Scientist: The target is choline-phosphate cytidylyltransferase from Ecdysozoa, an enzyme of phosphatidylcholine synthesis. The site combines an exposed strand with neighboring helices and loops.

The target sequence is: MSTEHRKRIIKTSTDPDNEVFRKTRNIDNTSSSRCSKAERYGTVESPNRLALIKPAPYSDDPEVIAQRACIDYSQKITLEMARSGKAGRPVRVFADGVYDLFHYGHANQLLQAKCAFPNVYLIVGVCGDAETLKYKGRTVTSENERYEGVRHCRYVDEVYRNAPWFCTVEFLKNLKVFVL

The starting design, a 76-residue minibinder, is: GEAFKPFGFSVDDNGDISEPKDPEEVFPGRTLYDYDIRVHVIAEDKDGNEILITASASYSADEDKVTASAEVERLN

Predicted structure:
Amino acid sequence: MSTEHRKRIIKTSTDPDNEVFRKTRNIDNTSSSRCSKAERYGTVESPNRLALIKPAPYSDDPEVIAQRACIDYSQKITLEMARSGKAGRPVRVFADGVYDLFHYGHANQLLQAKCAFPNVYLIVGVCGDAETLKYKGRTVTSENERYEGVRHCRYVDEVYRNAPWFCTVEFLKNLKVFVL
Amino acid sequence: GEAFKPFGFSVDDNGDISEPKDPEEVFPGRTLYDYDIRVHVIAEDKDGNEILITASASYSADEDKVTASAEVERLN
Repeated sequence: MSTEHRKRIIKTSTDPDNEVFRKTRNIDNTSSSRCSKAERYGTVESPNRLALIKPAPYSDDPEVIAQRACIDYSQKITLEMARSGKAGRPVRVFADGVYDLFHYGHANQLLQAKCAFPNVYLIVGVCGDAETLKYKGRTVTSENERYEGVRHCRYVDEVYRNAPWFCTVEFLKNLKVFVL
Repeated sequence: GEAFKPFGFSVDDNGDISEPKDPEEVFPGRTLYDYDIRVHVIAEDKDGNEILITASASYSADEDKVTASAEVERLN
């Protein structure tokens, strides 16, 4: 059993000493005796419904370009400012990957990126088919399917299509990933 | 104070990395397929040095194991 090559590895094993937990909480079935609050609100239109159903925009959408141009990137942010929320606007964080067959593991990783600081604007770069084939191999889903999967994740604020395989500092600064 | 927490890694104001205290809570999930992600932030340490923080996580379906790492690179 080799112990070499362990760099910052998260162990995946769990302690087998589990107490037996039965699901003893009876689910209160309220559908027969009273109208649930969630059911009632599910039928009420709100002024913000359209915002709730829009997937994340792409980095090259005109509105996104305009919003990014307004950010004063020349002001640098310390880690302490980002942690404390003193930056005065969301911290821009970039996550990238291939995101083939988008699933809950991808979503949990994006949640961790979204929670890097208290107030994050999460940009997700999705590698295109050509670069992915060159450096990794074929995917099950096309790049357009992968872009669509990611942009529907609730944690994602913006998708960068056809992200470079090698993420340079200049690329990150062009997206103003450096937190203001 | 600690900052930047993807995959349980922390980076302090000096730019020093601390490993996760509870790796299982940061485990993103088991699937039948490999997957990975990288997370990047550019910030300043307490001395005004510009740093790039990168955290990565990869799942190997064959090994049923997550490998994670973090690094800090001083940009100048």

How should I read the comparisons?

Colleague: All structures and binding effects here are model predictions, and none is an experimental finding. Each step mutates the parent sequence, the best design so far, and is compared with it. Only a predicted gain is carried forward.

Scientist: The first step is L75V. This binder loop leucine rests against target V169. What happens?

Colleague: It is predicted to be damaging. The variant cannot be placed reliably on the target, so its contacts are unknown. Valine may be too short to reach V169.

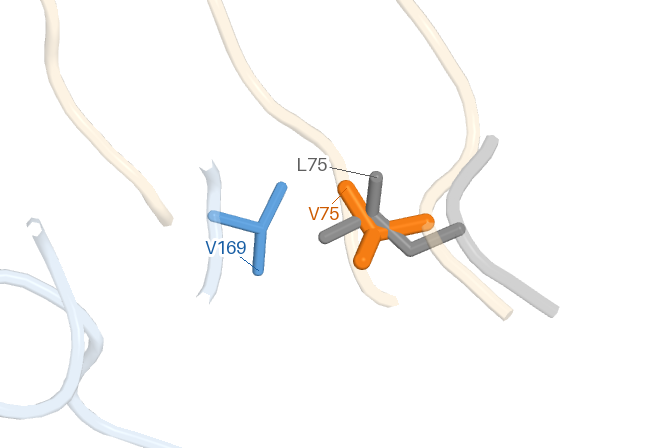
L75V beside target V169, with the old side chain gray, the new one orange and target residues blue. The close-ups each come from a single predicted structure, whose polar contacts are dashed; some don't hold up in repeat predictions, and the text doesn't count them.

Scientist: What about E19D, at a loop glutamate with no consistent target contact?

Colleague: It is tolerated, with no clear change, so the parent sequence stays. The aspartate forms a salt bridge with target R8 and touches I10, while binder G15, D16 and I17 engage target R6. These added contacts bring no evident benefit.

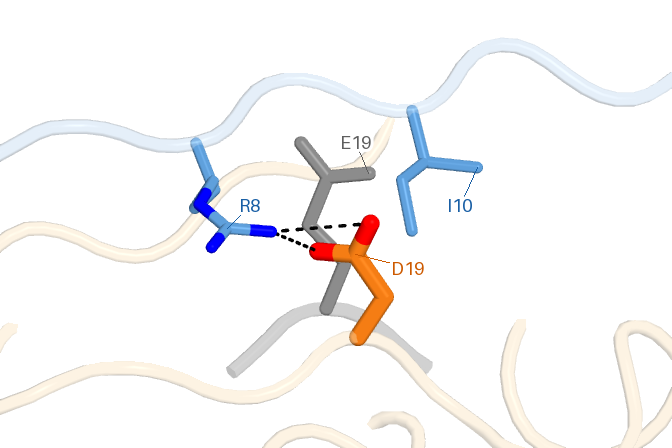
E19D with target R8 and I10.

Scientist: Next come F4L and E44W. Binder F4, in a loop, lies against target F117. Binder E44, in strand 3, has a salt bridge to target K76 and a backbone hydrogen bond to L79.

Colleague: The calculation disfavors the pair and yields no trustworthy arrangement of the complex. Losing an aromatic contact or trading a salt bridge for bulk could each be responsible.

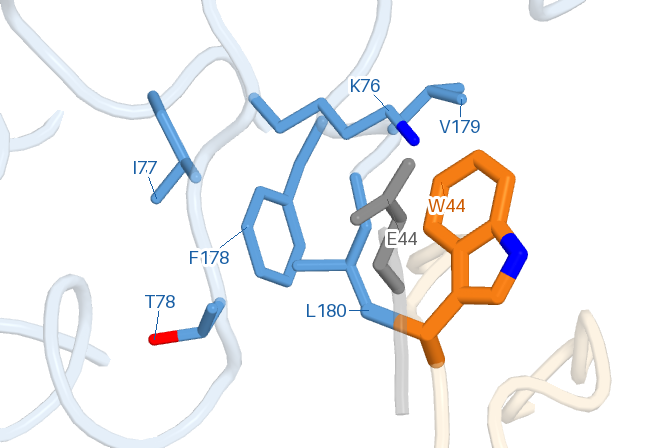
E44W with target K76, I77, T78 and F178.

Scientist: And E24Y with A68I? The loop glutamate has no lasting contact, and the strand 5 alanine grazes target I10.

Colleague: This variant is less likely to bind, by the model. Its placement is uncertain, and although both side chains grow, the contacts cannot tell us whether crowding is the cause.

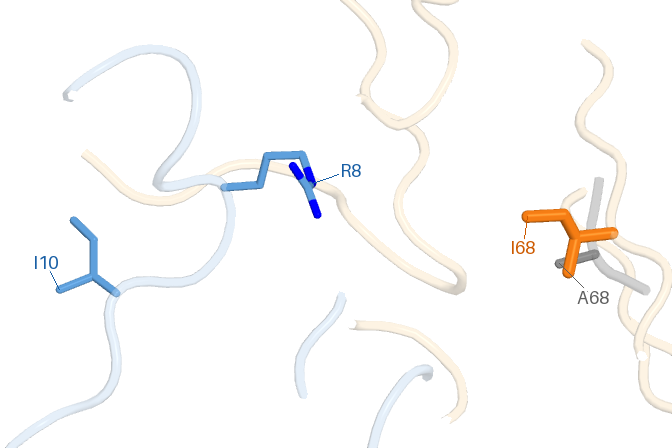
A68I with target R8 and I10.

Scientist: Now take E2R with A70N. The backbone of binder loop residue E2 hydrogen-bonds to target R83, and binder A70, in strand 5, brushes target R8.

Colleague: The predicted effect is negative, with no dependable binding geometry. An arginine near target R83 might be repelled, but the asparagine could matter just as much.

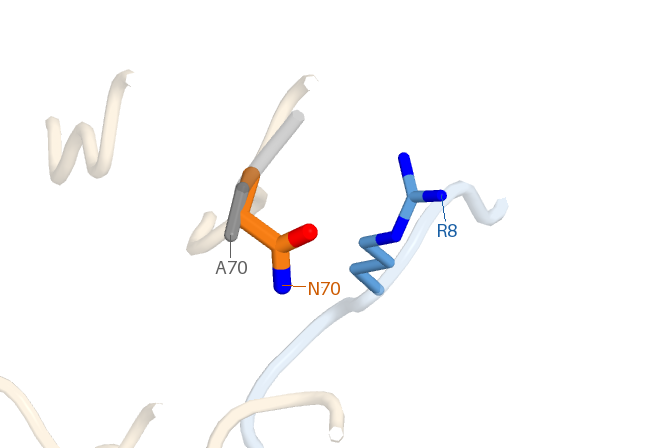
A70N near target R8, with the variant laid onto the earlier design's pose.

Scientist: What does H40Y do? This strand 3 histidine pairs its backbone with target F94, lies against F94, C167 and L172, and hydrogen-bonds to D96.

Colleague: It is predicted to be advantageous and enters the parent sequence. Tyrosine keeps all those interactions and also presses against target D96. Its larger ring probably fills this mostly hydrophobic spot better while still offering a polar group.

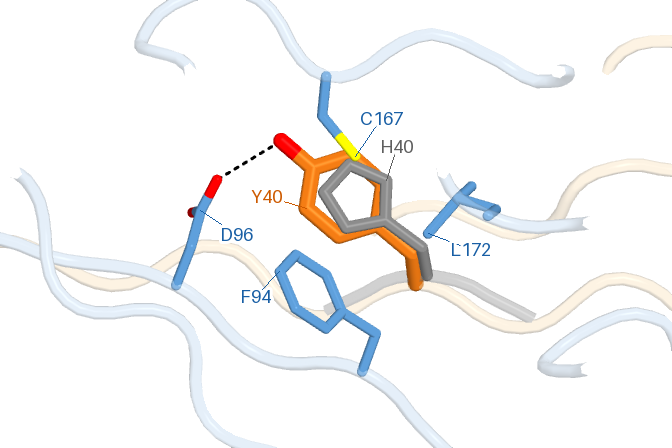
H40Y with target F94, D96, C167 and L172.

Scientist: On the same strand are D36E and I37T. The aspartate forms a salt bridge with target K136, and the isoleucine sits among target A95, Y99, Q109 and L110.

Colleague: That is a large predicted gain, and both are kept. The threonine hydrogen-bonds to target Y99 and Q109, while the glutamate gives up the salt bridge and only skims the target. The backbones of binder E25 and A57 gain bonds to target Q112 and Q109, respectively. Satisfying polar groups beside position 37 is a plausible explanation, though neither mutation is tested alone.

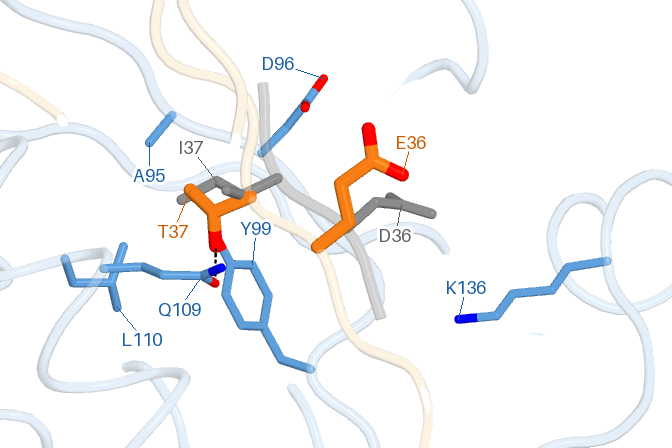
I37T and D36E with target A95, D96, Y99, Q109, L110 and K136.

Scientist: How about T31I with T67S? Binder T31, in a loop, touches target H103, and binder T67, in strand 5, just reaches target T12 and S13.

Colleague: They are strongly disfavored by the calculation. Isoleucine contacts target H103 and Y104, and serine has no regular partner. Binder E25 and P28 lose their contacts with the target helix bearing N108, Q109 and Q112, which suggests a disturbed loop.

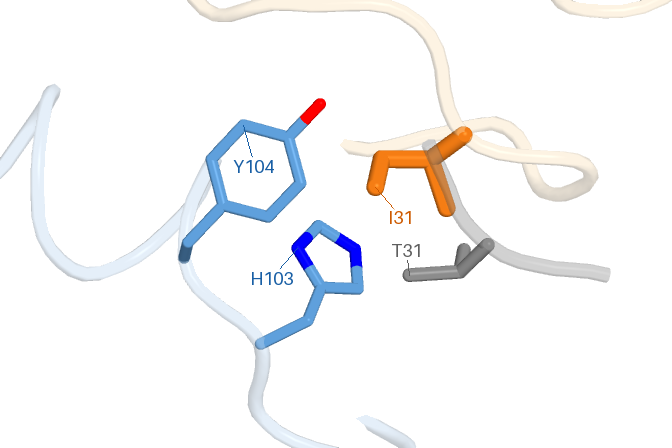
T31I with target H103 and Y104.

Scientist: Suppose that threonine by target H103 changes through T31S, together with A68P. Binder A68 now pairs its backbone with target T12.

Colleague: The predicted effect is about neutral, so neither is kept. The binder shifts, and serine both touches and hydrogen-bonds to target H103. Proline, which lacks an amide hydrogen, loses the backbone pairing. A small hydroxyl side chain seems acceptable at 31, although opposing effects could be cancelling.

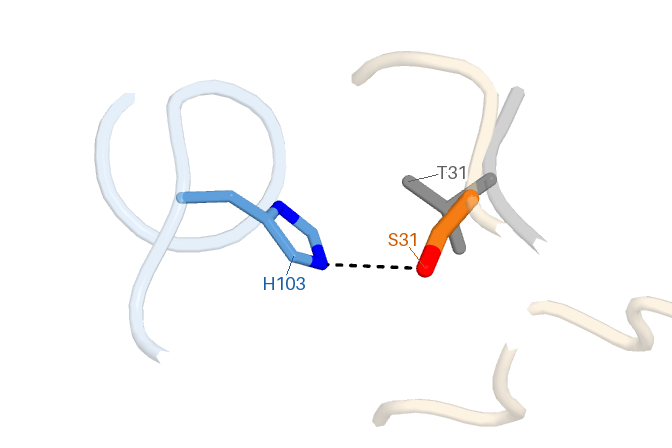
T31S with target H103.

Scientist: What of F27L, where the loop phenylalanine leans on target P16?

Colleague: It gives a predicted loss. Leucine meets target V20 instead, and the backbone of binder E25 loses its bond to target Q112. In this parent sequence, the smaller side chain may support the loop less well.

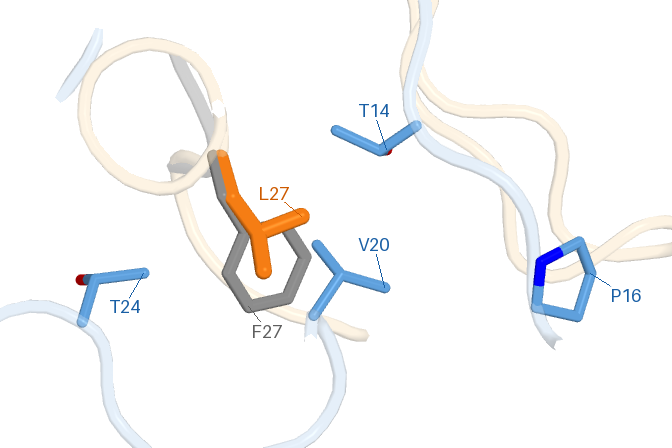
F27L with target T14, P16, V20 and T24.

Scientist: Consider F7H with I53V. The loop phenylalanine covers target Q109 and Q112, with a backbone bond to Q112. The strand 4 isoleucine touches target L79.

Colleague: By the model, that design is much less likely to bind. Histidine still touches Q109 and hydrogen-bonds to Q112, but valine loses L79. The binder moves, separating its V41 from target F117 and breaking its E44 backbone bond to target I77. Reduced hydrophobic bulk at either position could be the cause.

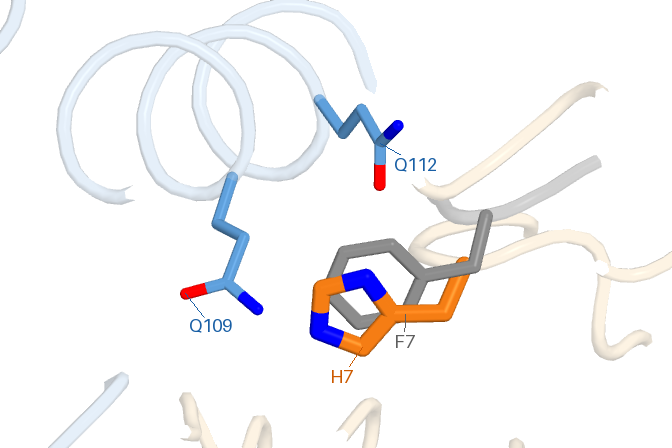
F7H with target Q109 and Q112.

Scientist: Another step combines F27L with G29L. The phenylalanine contacts target P16, and the glycine in the same loop scarcely reaches target Y104.

Colleague: The calculation favors this pair, and both join the parent sequence. In a shifted pose, binder L29 lies against target Y104 and N108, and binder L27 against target Q109. Binder V26 gains a backbone bond to target Q112 as binder E25 and P28 lose contacts. Since F27L alone is disfavored, the added side chain at 29 probably makes the difference, either directly or by reseating the loop so that L27 fits.

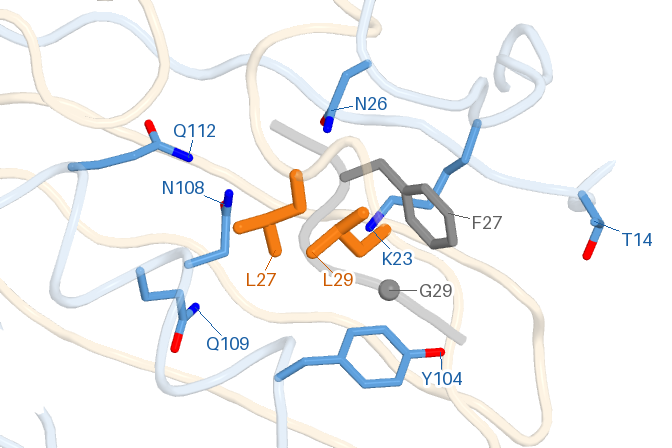
G29L and F27L with target Y104, N108, Q109 and Q112.

Scientist: And T31I on its own? The threonine now touches target H103 and Y104.

Colleague: It is predicted to be very damaging. Isoleucine keeps only H103. Binder R30 and D34 lose backbone bonds to target Y104 and H103, and binder L29 slides off target N108. With serine tolerated in the earlier pair, I infer that this position needs a small polar side chain.

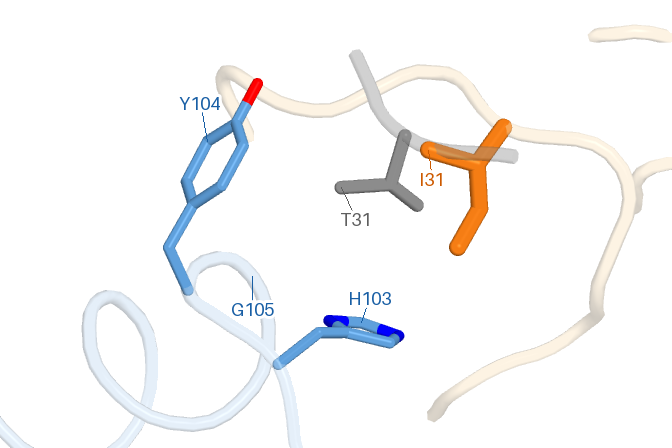
T31I with target H103, Y104 and G105.

Scientist: Then Y35E with V66N? The strand 3 tyrosine spans target H103, G105, H106 and Q109, and the strand 5 valine pairs its backbone with target T12.

Colleague: The predicted loss is large. Glutamate hydrogen-bonds to target H106 but leaves the rest of that patch, and asparagine loses the pairing. The binder shifts, shedding contacts at its positions 29 to 31. A hydrogen bond probably cannot replace a broad ring, though V66N may share the blame.

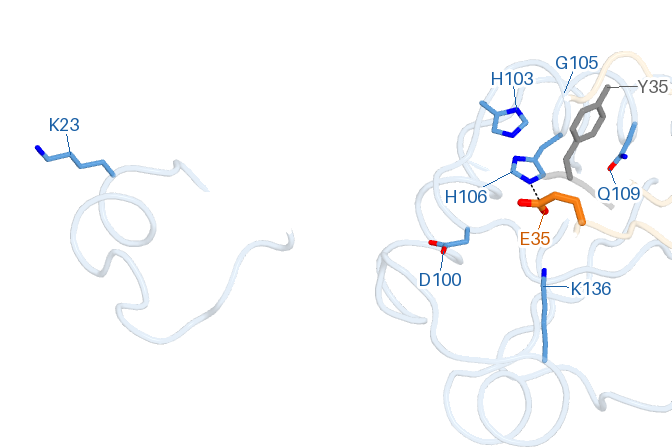
Y35E with target H103, G105, H106 and Q109.

Scientist: How does V39A fare? That strand 3 valine sits against target A113.

Colleague: Its predicted effect is negative. Alanine makes only glancing contact with target F94, A95 and A113, and the binder shifts, losing its R30 backbone bond to target Y104. Valine's extra methyl groups likely help seat the strand.

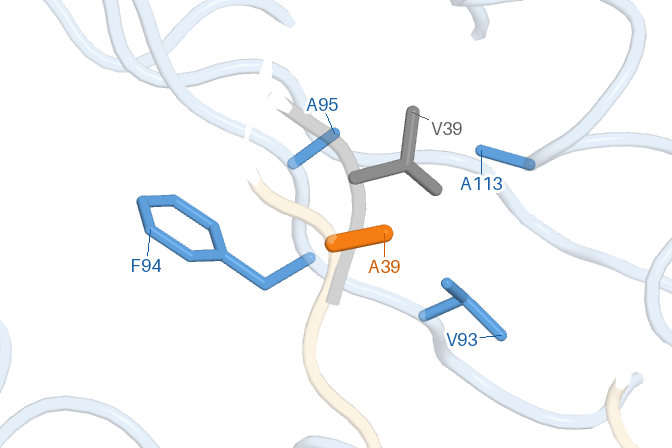
V39A with target V93, F94, A95 and A113.

Scientist: What about the loop mutations E19Q and E24D? Binder E19 now rests on target R8 and I10, while binder E24 grazes target R22.

Colleague: They are predicted to be tolerated, without a gain, so the parent sequence stands. Neither new residue holds a contact, and in the shifted pose binder T31 and D34 lose interactions with target H103. Both glutamates appear peripheral.

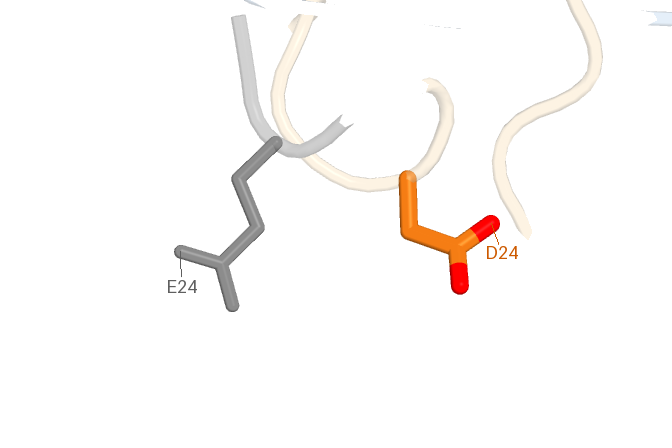
E24D, with the old binder laid onto the new pose and no target residue near enough to draw.

Scientist: And P6Q? This loop proline nestles against target Q112 and A116.

Colleague: The model makes binding far less likely. Glutamine finds no stable partner, the binder shifts, and neighboring binder F7 loses its contact with target Q109 and its backbone bond to Q112. Proline's rigid ring probably shapes the loop as well as touching the target.

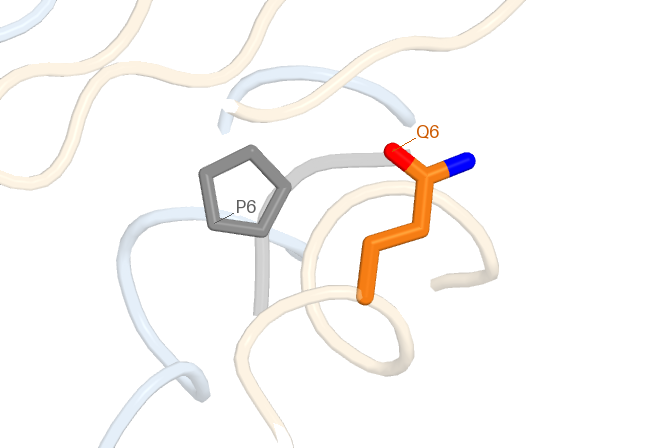
P6Q, with the old binder laid onto the new pose and no target residue within drawing range.

Scientist: What happens with R30G? This loop arginine bonds to target Y104 through its backbone.

Colleague: The predicted effect is strongly negative. Glycine keeps that bond, but the pose changes: binder L29 leaves target Y104 and N108, and binder D34 loses its bond to target H103. The residue's own contacts do not explain this, though glycine may make the loop too flexible.

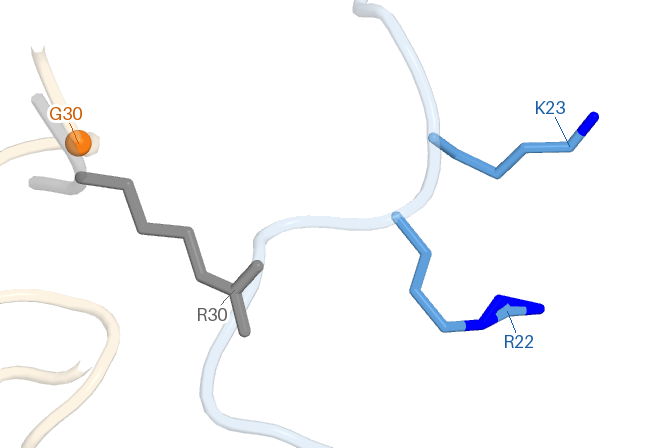
R30G with target R22 and K23.

Scientist: Which design comes out best overall?

Colleague: The one carrying F27L, G29L, D36E, I37T and H40Y. It shows a large predicted gain over the start, and its interface is modelled with confidence.

Its sequence is: GEAFKPFGFSVDDNGDISEPKDPEEVLPLRTLYDYETRVYVIAEDKDGNEILITASASYSADEDKVTASAEVERLN

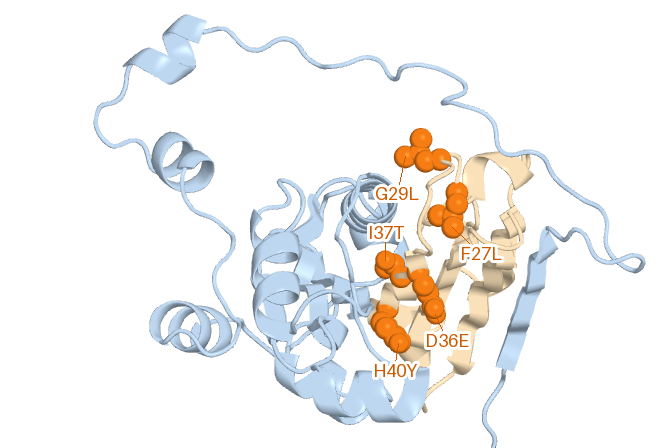
The final complex, with the target pale blue, the binder pale orange and side chains that differ from the start as orange spheres.

Scientist: So what does this target want from a binder?

Colleague: The predictions favor an interface built around binder strand 3, whose backbone pairs with target F94 and D96. Along it, they favor a broad aromatic ring at 35, valine over alanine at 39, and tyrosine at 40, between hydrophobic residues and target D96. They also favor threonine at 37, facing target Y99 and Q109, in combination with glutamate at 36. Binder strand 5 adds backbone pairing along target E4 to T12, although no step isolates its side chains.

Two binder loops meet the target from H103 to F117. In one, the model prefers proline at 6 and, less certainly, phenylalanines at 4 and 7. In the other, it prefers leucines at 27 and 29 together, with a small hydroxyl side chain at 31.

The predictions argue against isoleucine at 31, glycine at 30, glutamine at 6, leucine at 27 without its partner, and shorter hydrophobic side chains at 39 or 75. An extra salt bridge at the edge, as at 19, brings no clear predicted benefit, whereas the largest predicted losses all involve these two loops losing contacts.